How does a small helical protein grip a surface that is part oily and part charged? This site, on a lipid/polyisoprenoid-binding YceI-like domain-containing protein from unclassified Acidobacteriota, mixes loops bearing prolines and phenylalanines with strands that carry acidic side chains. Nonpolar groups generally benefit from burial, while polar groups need a partner to replace the water they lose.

The target sequence is: MSARAMRRTAIAVAMLAAVLYLRDPPWAGRMTSGLRSWEEDPPGTRFRWTFGRATFFIPADATAMTLPLRSVFPGPDGAAVAVDVRVDDRWLATIQLTEPDAWVRPLLPIGRRPTNRRYRRVDLRISRVVPPFMLGVMTGDVLLEGSTVRSLARSE

The 75-residue minibinder starts as: SEEAYREKAERFIRQLRAASGEARLRLFRQLYYVFRVPELRSRFPPEVKREIQALVEADPSREDFVRELKEILRQ

In silico complex, binder last:
């Protein structure tokens, strides 16, 4: 085996490893989009505001999640706020938030998928945001079942 | 995006001056959830914050979020 051939092989292996790493980075569990920073109200109860869409990640081995949601700004006629929940681009549930200011904590079973990825992407789509600041809904701490690793790494 | 944020704030204060009753309280509640975050609060021009403070302080509402908003604006 020539030194040139060994160098080409090492480069190919390194490129493959980099591609595989970037497809499933270990820090992906901390990635979010469409969410404001964590707040507390009252003390000890933390939440994040969404805008019209929000994204976060959960461990791939989770079999269910409890998703705390609170609507503060219903429509003028009392219309409910709907939260469309998708996991890896597949619809999981639509949650109707019919009572203003009330926390709901639906338990959402998540179908297992054979995968070697560390995380699954959760996407929320909120049916109503309130101008001018485009506030959607409050989200609380997600509680997971079936996982040995907490998906929402603490930001602090 | 800071200039866009300022423009939204100025439009909001015009809405606030024009609003009354439940519509006004609804705008106050949005302000509460923005102004409780120091980083978002700091993006408002001082003159806009003073105008918002004057309108909020003059409002007789006894709602908890209005009292908290008044306290935030007094800082």
């Amino acid at each position: 085996m020539s030194a040139r051939a060994m160098r080409r092989t090492a480069i190919a292996v390194a490129m493959l490893a980099a591609v595989l790493y970037l497809r499933d980075p270990p820090w992906a569990g901390r990635m979010t989009s469409g969410l404001r920073s964590w707040e507390e109200d009252p003390p000890g109860t933390r939440f994040r505001w969404t805008f019209g869409r929000a994204t976060f990640f959960i461990p791939a081995d989770a079999t269910a999640m409890t998703l705390p949601l609170r609507s503060v700004f219903p429509g003028p006629d009392g219309a409910a706020v709907a939260v469309d929940v998708r996991v890896d681009d597949r619809w999981l549930a639509t949650i109707q938030l019919t009572e203003p200011d009330a926390w709901v904590r639906p338990l959402l079973p998540i179908g297992r998928r054979p995968t070697n990825r560390r995380y699954r992407r959760v996407d929320l789509r909120i049916s109503r945001v309130v101008p001018p600041f485009m506030l959607g809904v409050m989200t609380g701490d997600v509680l997971l079942e079936g996982s040995t690793v907490r998906s929402l790494a603490r930001s602090e | 995006s800071e200039e866009a944020y300022r423009e939204k704030a100025e439009r909001f204060i015009r809405q606030l001056r024009a609003a009354s009753g439940e519509a006004r309280l609804r705008l106050f509640r949005q302000l509460y959830y923005v102004f409780r975050v120091p980083e978002l609060r700091s993006r408002f021009p001082p003159e806009v914050k003073r105008e918002i403070q004057a309108l909020v302080e003059a409002d007789p509402s006894r709602e908890d979020f209005v009292r908290e908003l008044k306290e935030i604006l007094r800082q």

All structures and binding effects here are model predictions, and experiments could tell a different story. Each trial makes replacements in the binder and is compared with the reference, the best design so far.

## Trial 1: Position 44

With Phe44→Ile, predicted affinity falls. The phenylalanine, in a binder loop, rests against the target's Phe133, whereas isoleucine keeps no lasting contact. The smaller, branched side chain probably lacks the reach.

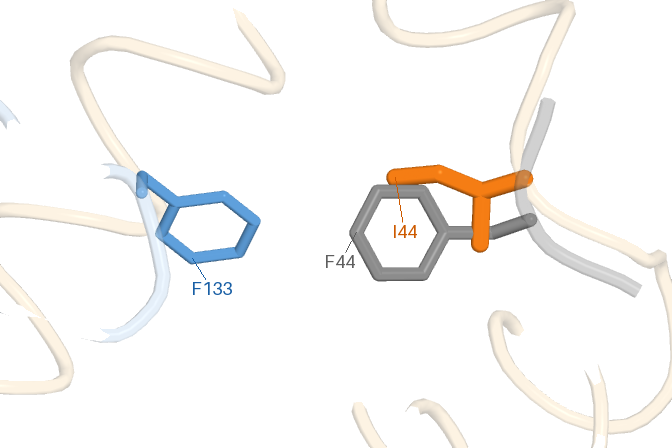
Phe44→Ile beside the target's Phe133, with the old side chain in gray, the new one in orange and target residues in blue. Here and below, any dashes link polar atoms that lie close in one sampled model; some don't hold up in repeat predictions, and the text doesn't count them.

## Trial 2: Position 30

Gln30→Asp makes the modelled interaction much weaker. From helix 2, the glutamine lies against the target's Phe73, Val130 and Phe133 and hydrogen-bonds to the backbone of Pro131. The variant cannot be placed reliably, perhaps because a negative charge is costly in such nonpolar surroundings.

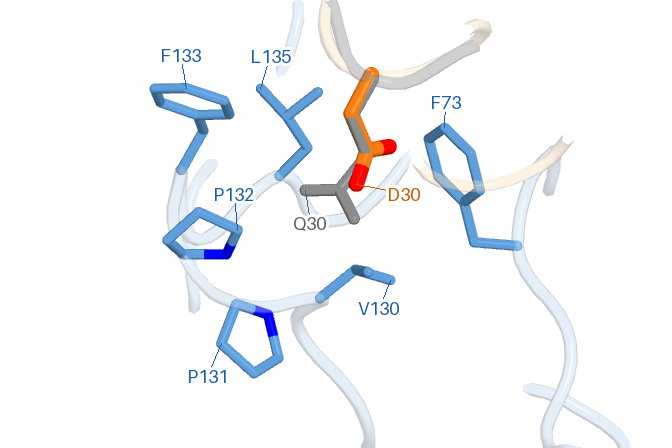
Gln30→Asp laid onto the earlier pose, near the target's Phe73, Val130, Pro131 and Phe133.

## Trial 3: Positions 34 and 40

Predicted affinity falls with Val34→Met/Leu40→Tyr. In the reference, Val34 in helix 2 touches the target's Phe133, and Leu40 in helix 3 leans on the target's Arg36. Both replacements are larger, but the variant's position is uncertain and their effects cannot be separated.

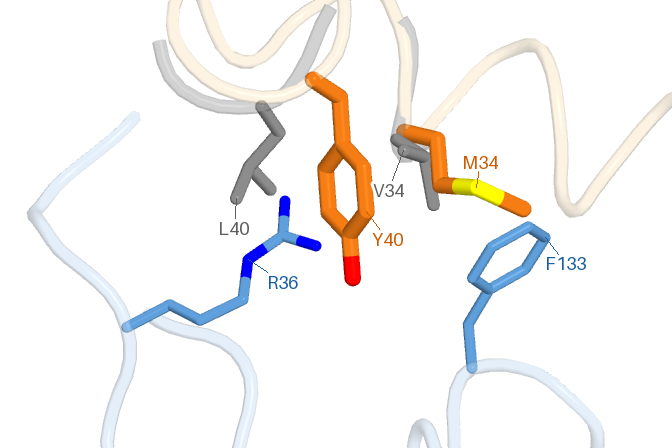
Val34→Met/Leu40→Tyr laid onto the earlier pose, with the target's Arg36 and Phe133.

## Trial 4: Positions 12 and 30

Phe12→Tyr/Gln30→Glu sharply lowers predicted affinity. Phe12, in helix 1, normally meets the target's Pro132 and Phe133. The pair brings a hydroxyl and a charge toward the same nonpolar patch, and either could explain why no dependable binding arrangement emerges.

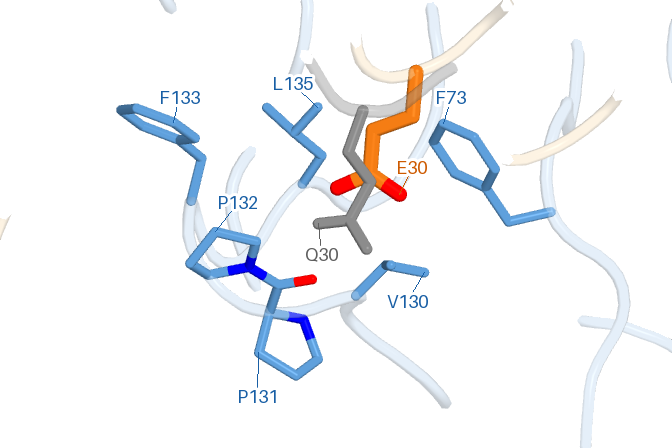
Gln30→Glu near the target's Phe73, Val130, Pro131 and Phe133.

## Trial 5: Positions 32 and 40

The modelled interaction gets far weaker with Tyr32→Pro/Leu40→Val, and the binder's placement becomes unclear. Tyr32 only grazes the target's Asp41, but proline could distort helix 2. Valine also offers less reach toward the target's Arg36, so the cause stays open.

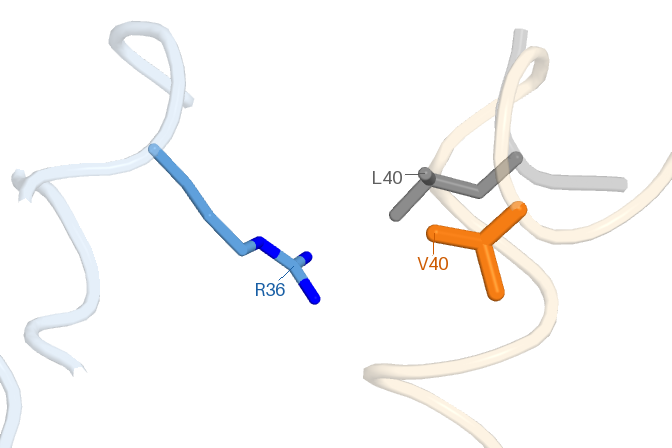
Leu40→Val beside the target's Arg36.

## Trial 6: Position 15

With Gln15→Pro, predicted affinity rises, and this design becomes the reference. The glutamine in helix 1 just brushes the target's Pro132, and the proline has no persistent contact, so local contacts do not explain the gain.

The whole binder shifts, however. Its Tyr5 now meets the target's Pro132, and its Lys8 meets Pro131 and Pro132. In exchange, the binder's Phe12 leaves Pro132, Arg29 leaves Val72, and Arg26 loses a hydrogen bond to the Pro74 backbone. Proline may reshape helix 1 in a way that favors this seating.

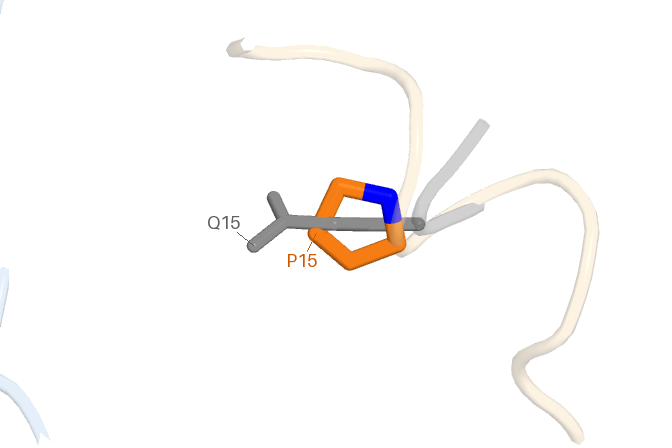
Gln15→Pro, with the old binder laid onto the new pose and no target residue close enough to draw.

## Trial 7: Positions 5 and 32

Tyr5→Phe/Tyr32→Arg brings a large fall in predicted affinity. In the shifted pose, Tyr5 rests on the target's Pro132, while Tyr32 both touches and hydrogen-bonds to the target's Asp41. Arginine might seem a natural partner for that acid, yet the variant finds no reliable pose. Either replacement could be responsible.

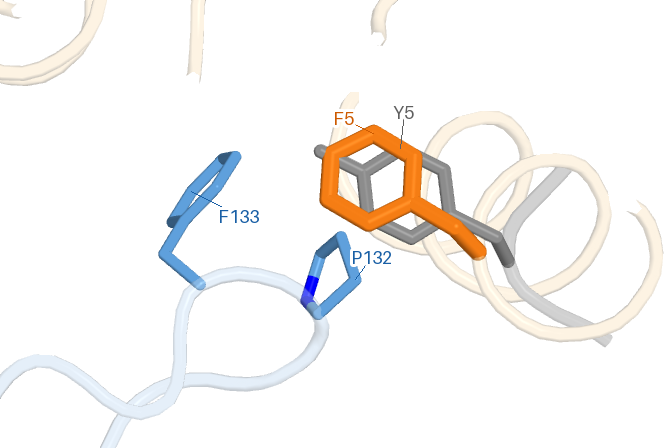
Tyr5→Phe beside the target's Pro132 and Phe133.

## Trial 8: Position 39

After Glu39→Ala, the modelled interaction is much weaker. The binder's glutamate in helix 3 forms a salt bridge with the target's Arg36, which alanine cannot replace. Across the interface, the binder's Lys8 loses the target's Pro131, and Phe12 loses Phe73 and Val130. The charge pair may help hold the whole binder in position.

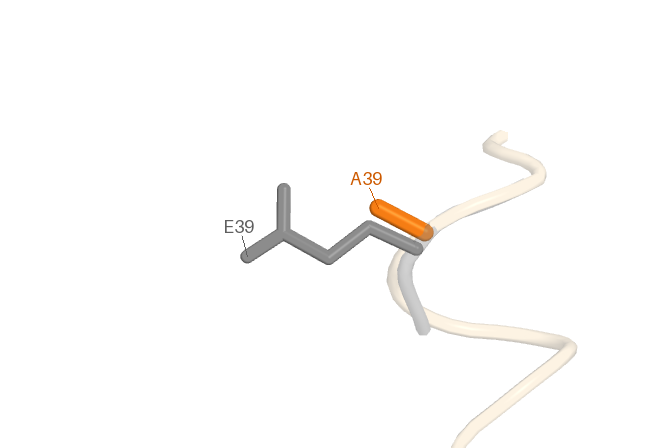
Glu39→Ala, with the old binder laid onto the new pose and no target residue near enough to show.

## Trial 9: Position 30

On its own, Gln30→Glu makes predicted affinity fall steeply, leaving the pose uncertain. The glutamine now sits against the target's Val72 and Phe73 and hydrogen-bonds to the Val72 backbone. Glutamate is nearly the same shape, which suggests that the trouble is its charge or the loss of the amide's hydrogen-bond donor. Both ideas also fit aspartate.

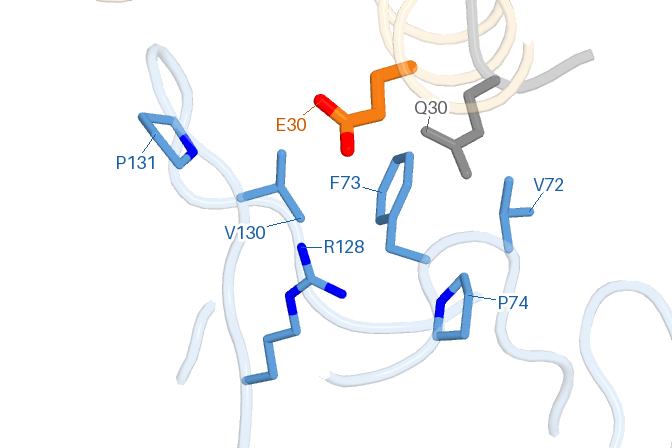
Gln30→Glu near the target's Val72, Phe73 and Pro74.

## Trial 10: Positions 12 and 36

Phe12→Tyr/Arg36→Met greatly weakens the modelled interaction, and no clear docking position remains. The binder's Arg36, in helix 2, forms salt bridges with the target's Glu39 and Asp41 and a hydrogen bond to the Glu40 backbone. Methionine cannot reproduce these. But Phe12 lies against the target's Phe73, Val130 and Phe133, where an added hydroxyl could also be costly.

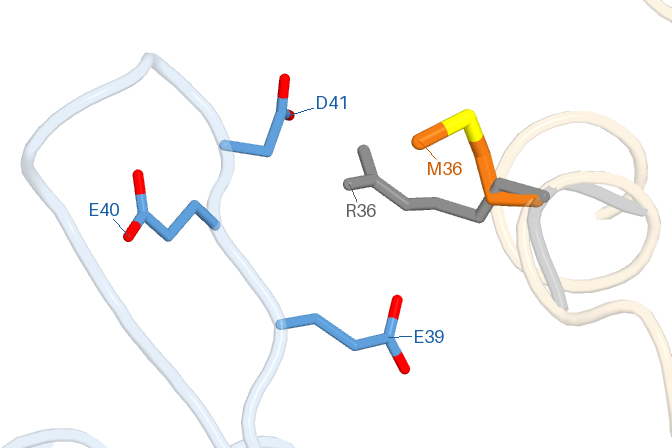
Arg36→Met laid onto the earlier pose, beside the target's Glu39, Glu40 and Asp41.

## Trial 11: Position 33

Predicted affinity drops a long way with Tyr33→Leu. This helix 2 tyrosine nestles among the target's Phe47, Trp49, Val72 and Met138 and hydrogen-bonds to Asp41 and Arg70. Leucine still touches Asp41, Val72 and Met138, but loses the aromatic neighbors and the hydrogen bonds. The binder's Arg29 takes up a salt bridge with Asp41 as its Tyr32 and Arg36 lose their bonds to that acid. Nonpolar character alone appears insufficient here.

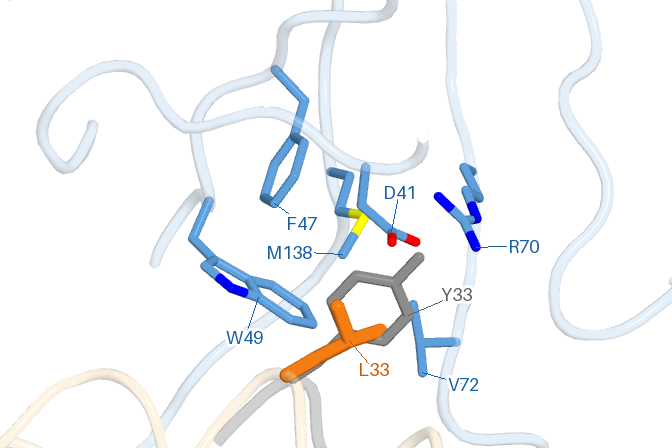
Tyr33→Leu among the target's Asp41, Phe47, Trp49, Arg70, Val72 and Met138.

## Trial 12: Positions 8 and 31

The modelled interaction gets stronger with Lys8→Ala/Leu31→Val, and both replacements join Pro15 in the reference. Lys8 lies along the target's Pro131 and Pro132, whereas alanine meets Pro132 and Phe133. Neither residue at binder position 31 holds a steady contact.

Helix 1 rearranges its grip: Ala4 reaches the target's Pro132, Tyr5 reaches Phe133, and Arg11 hydrogen-bonds to the Pro131 backbone. Phe12 gives up the target's Phe73 and Val130, and Gln30 loses its backbone hydrogen bond. A small residue at position 8 may let the helix settle closer, though the gain belongs to the pair.

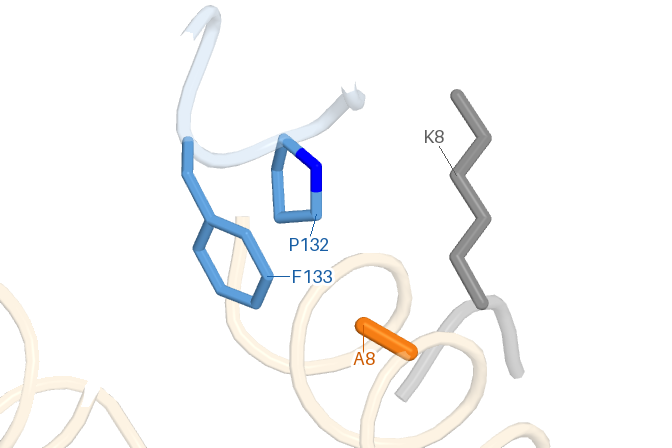
Lys8→Ala, with the old binder laid onto the new pose, beside the target's Pro132 and Phe133.

## Trial 13: Position 33

Tyr33→Phe lowers predicted affinity. The ring stays against the target's Asp41, Phe47, Val72 and Met138, but the Trp49 contact and the hydrogen bonds to Asp41 and Arg70 disappear. The binder's Tyr32 also loses its bond to Asp41, which Arg29 now pairs with. Since only a hydroxyl is removed, that group seems to help organize this polar corner.

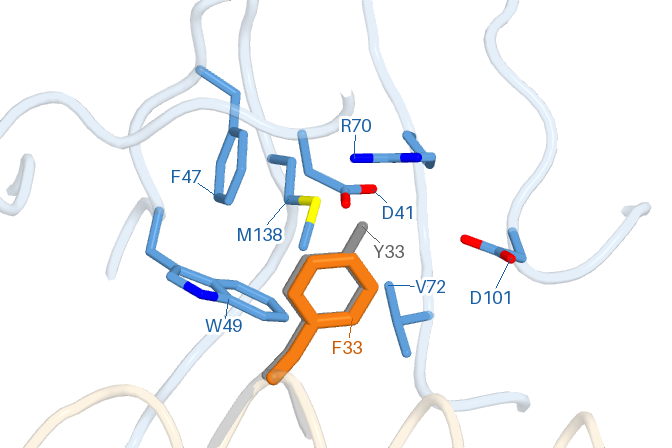
Tyr33→Phe among the target's Asp41, Phe47, Trp49, Arg70 and Met138.

## Trial 14: Positions 4 and 33

With Ala4→Ile/Tyr33→Arg, the modelled interaction is far weaker and the pose unresolved. Isoleucine adds bulk where Ala4 meets the target's Pro132. Arginine trades the tyrosine ring for a positive charge near the target's Arg70. Either might disrupt the fit.

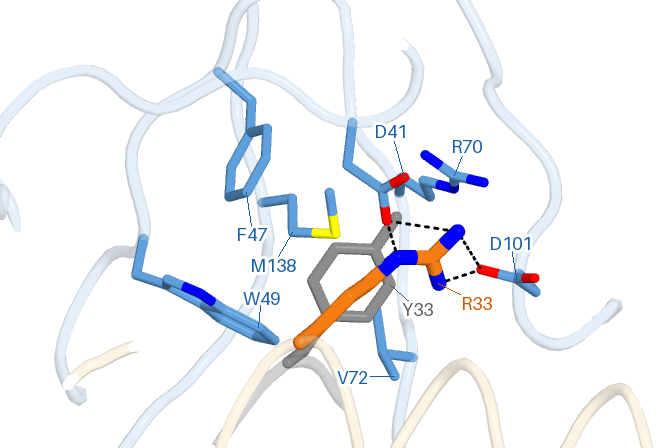
Tyr33→Arg near the target's Asp41, Trp49, Arg70 and Asp101.

## Trial 15: Position 33

Tyr33→Asp causes a steep fall in predicted affinity, with no trustworthy placement. Aspartate could in principle pair with the target's Arg70, but it is short, shares the charge of the target's Asp41, and would leave the ring's space largely empty.

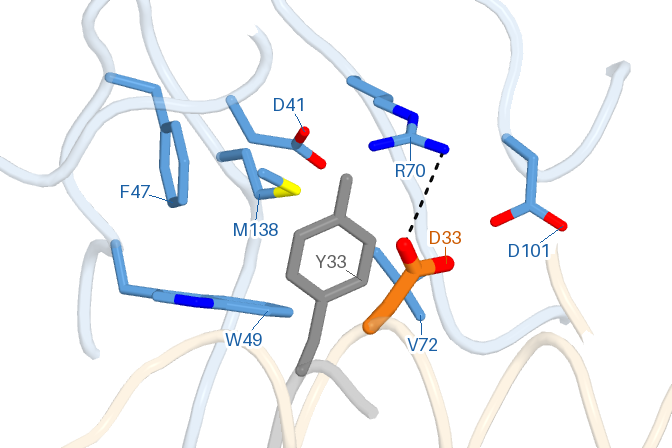
Tyr33→Asp near the target's Asp41, Phe47, Trp49 and Arg70.

## Trial 16: Position 26

The modelled interaction weakens greatly with Arg26→Asn. This helix 2 arginine only skims the target's Pro100 and Asp101, and asparagine makes no lasting contact. Lost attraction to Asp101 is possible, but the contacts do not account for so large an effect.

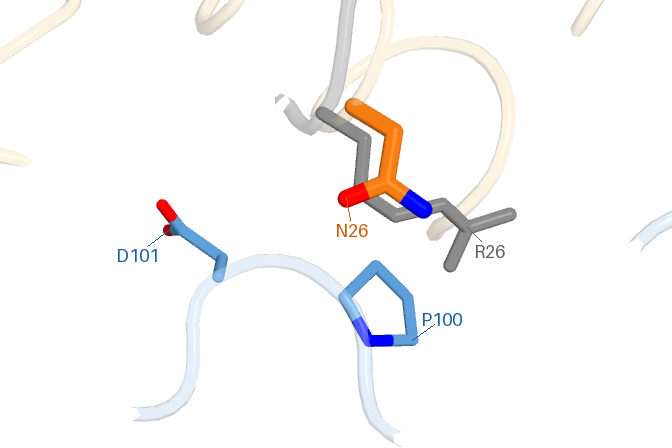
Arg26→Asn near the target's Pro100 and Asp101.

## Trial 17: Position 8

Predicted affinity falls sharply with Ala8→Asn. Alanine touches the target's Pro132 and Phe133, while asparagine sits against Pro131 and Pro132, as lysine did. The binder's Ala4 loses Pro132, and Arg11 loses its backbone hydrogen bond. A larger, polar side chain seems to hold helix 1 away from its closer fit.

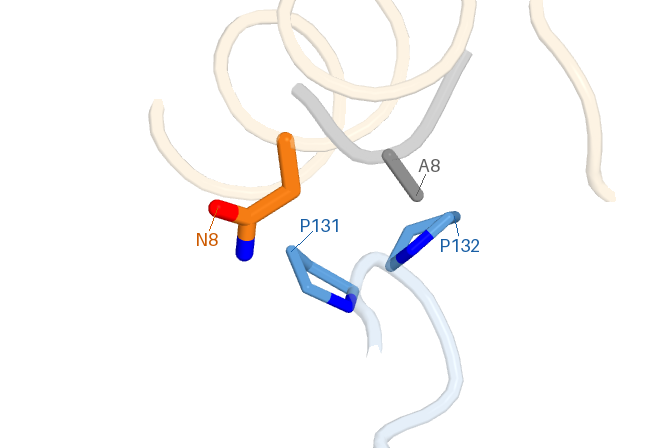
Ala8→Asn, with the old binder laid onto the new pose, beside the target's Pro131 and Pro132.

## Trial 18: Position 33

Tyr33→Ser leaves the modelled interaction much weaker and the binder's position in doubt. Serine keeps a hydroxyl, but probably cannot carry it out to the target's Asp41 and Arg70 or cover the nonpolar residues around them.

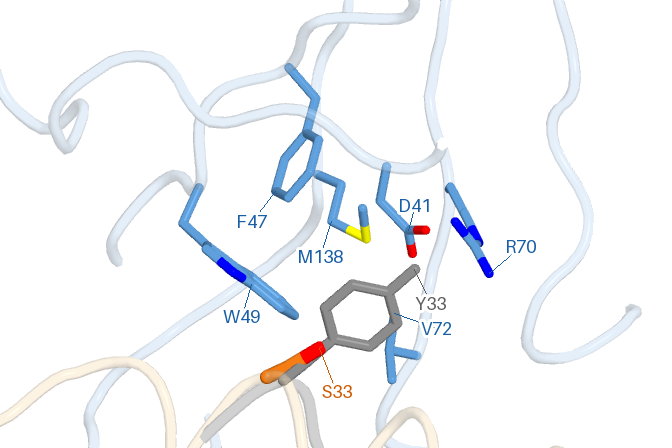
Tyr33→Ser among the target's Asp41, Phe47, Trp49, Arg70 and Met138.

## Trial 19: Position 40

With Leu40→Phe, predicted affinity rises, and the replacement is kept. At this stage the leucine touches the target's Phe133. Phenylalanine retains that contact and extends to the target's Arg36 and Leu135, so its broader ring plausibly fills the space better. The earlier tyrosine here came with Val34→Met, so it was no clean test of a ring.

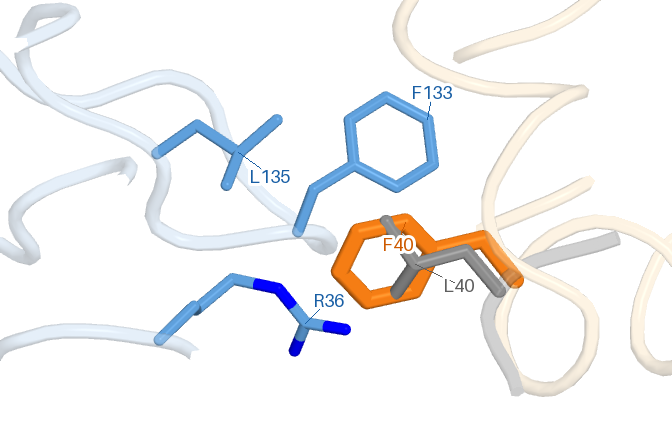
Leu40→Phe beside the target's Arg36, Phe133 and Leu135.

## What this target wants

The best design carries Lys8→Ala/Gln15→Pro/Leu31→Val/Leu40→Phe. Its predicted affinity is far higher than that of the starting design, and its interface is modelled with confidence.

Its sequence is: SEEAYREAAERFIRPLRAASGEARLRLFRQVYYVFRVPEFRSRFPPEVKREIQALVEADPSREDFVRELKEILRQ

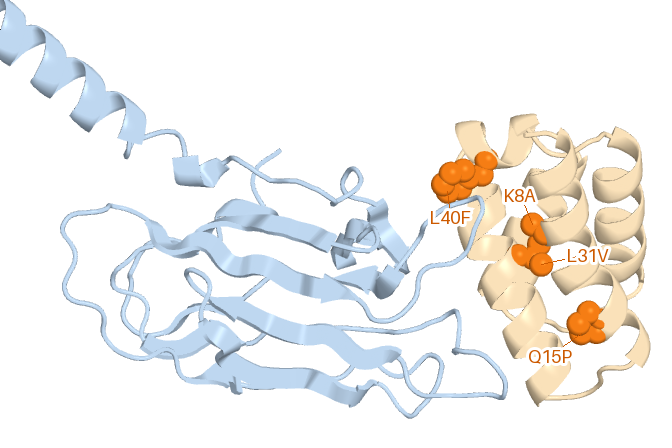
The final complex, with the target in pale blue, the binder in pale orange and side chains that differ from the start as orange spheres.

The predictions favor a close nonpolar fit around the target's Pro132 and Phe133. The binder supplies it with a small Ala8 and the rings of Phe40 and Phe44, accompanied by Ala4, Tyr5, Phe12 and Val34. Pro15 seems to help indirectly, through the binder's seating.

At binder position 33, the predictions favor tyrosine over every alternative tried, apparently because it offers both a ring for the nonpolar pocket and a hydroxyl for the target's Asp41 and Arg70. They also favor keeping the binder's Glu39 opposite the target's Arg36, a neutral Gln30 beside Val72 and Phe73, and Arg26 despite its sparse contacts. The binder's Tyr32 and Arg36 complement the acidic strand, although neither was changed alone.

The changes to avoid, by these predictions, are an acid at binder position 30, a larger polar residue at 8, a smaller side chain at 44, and the loss of either the charge at 39 or the ring or hydroxyl at 33.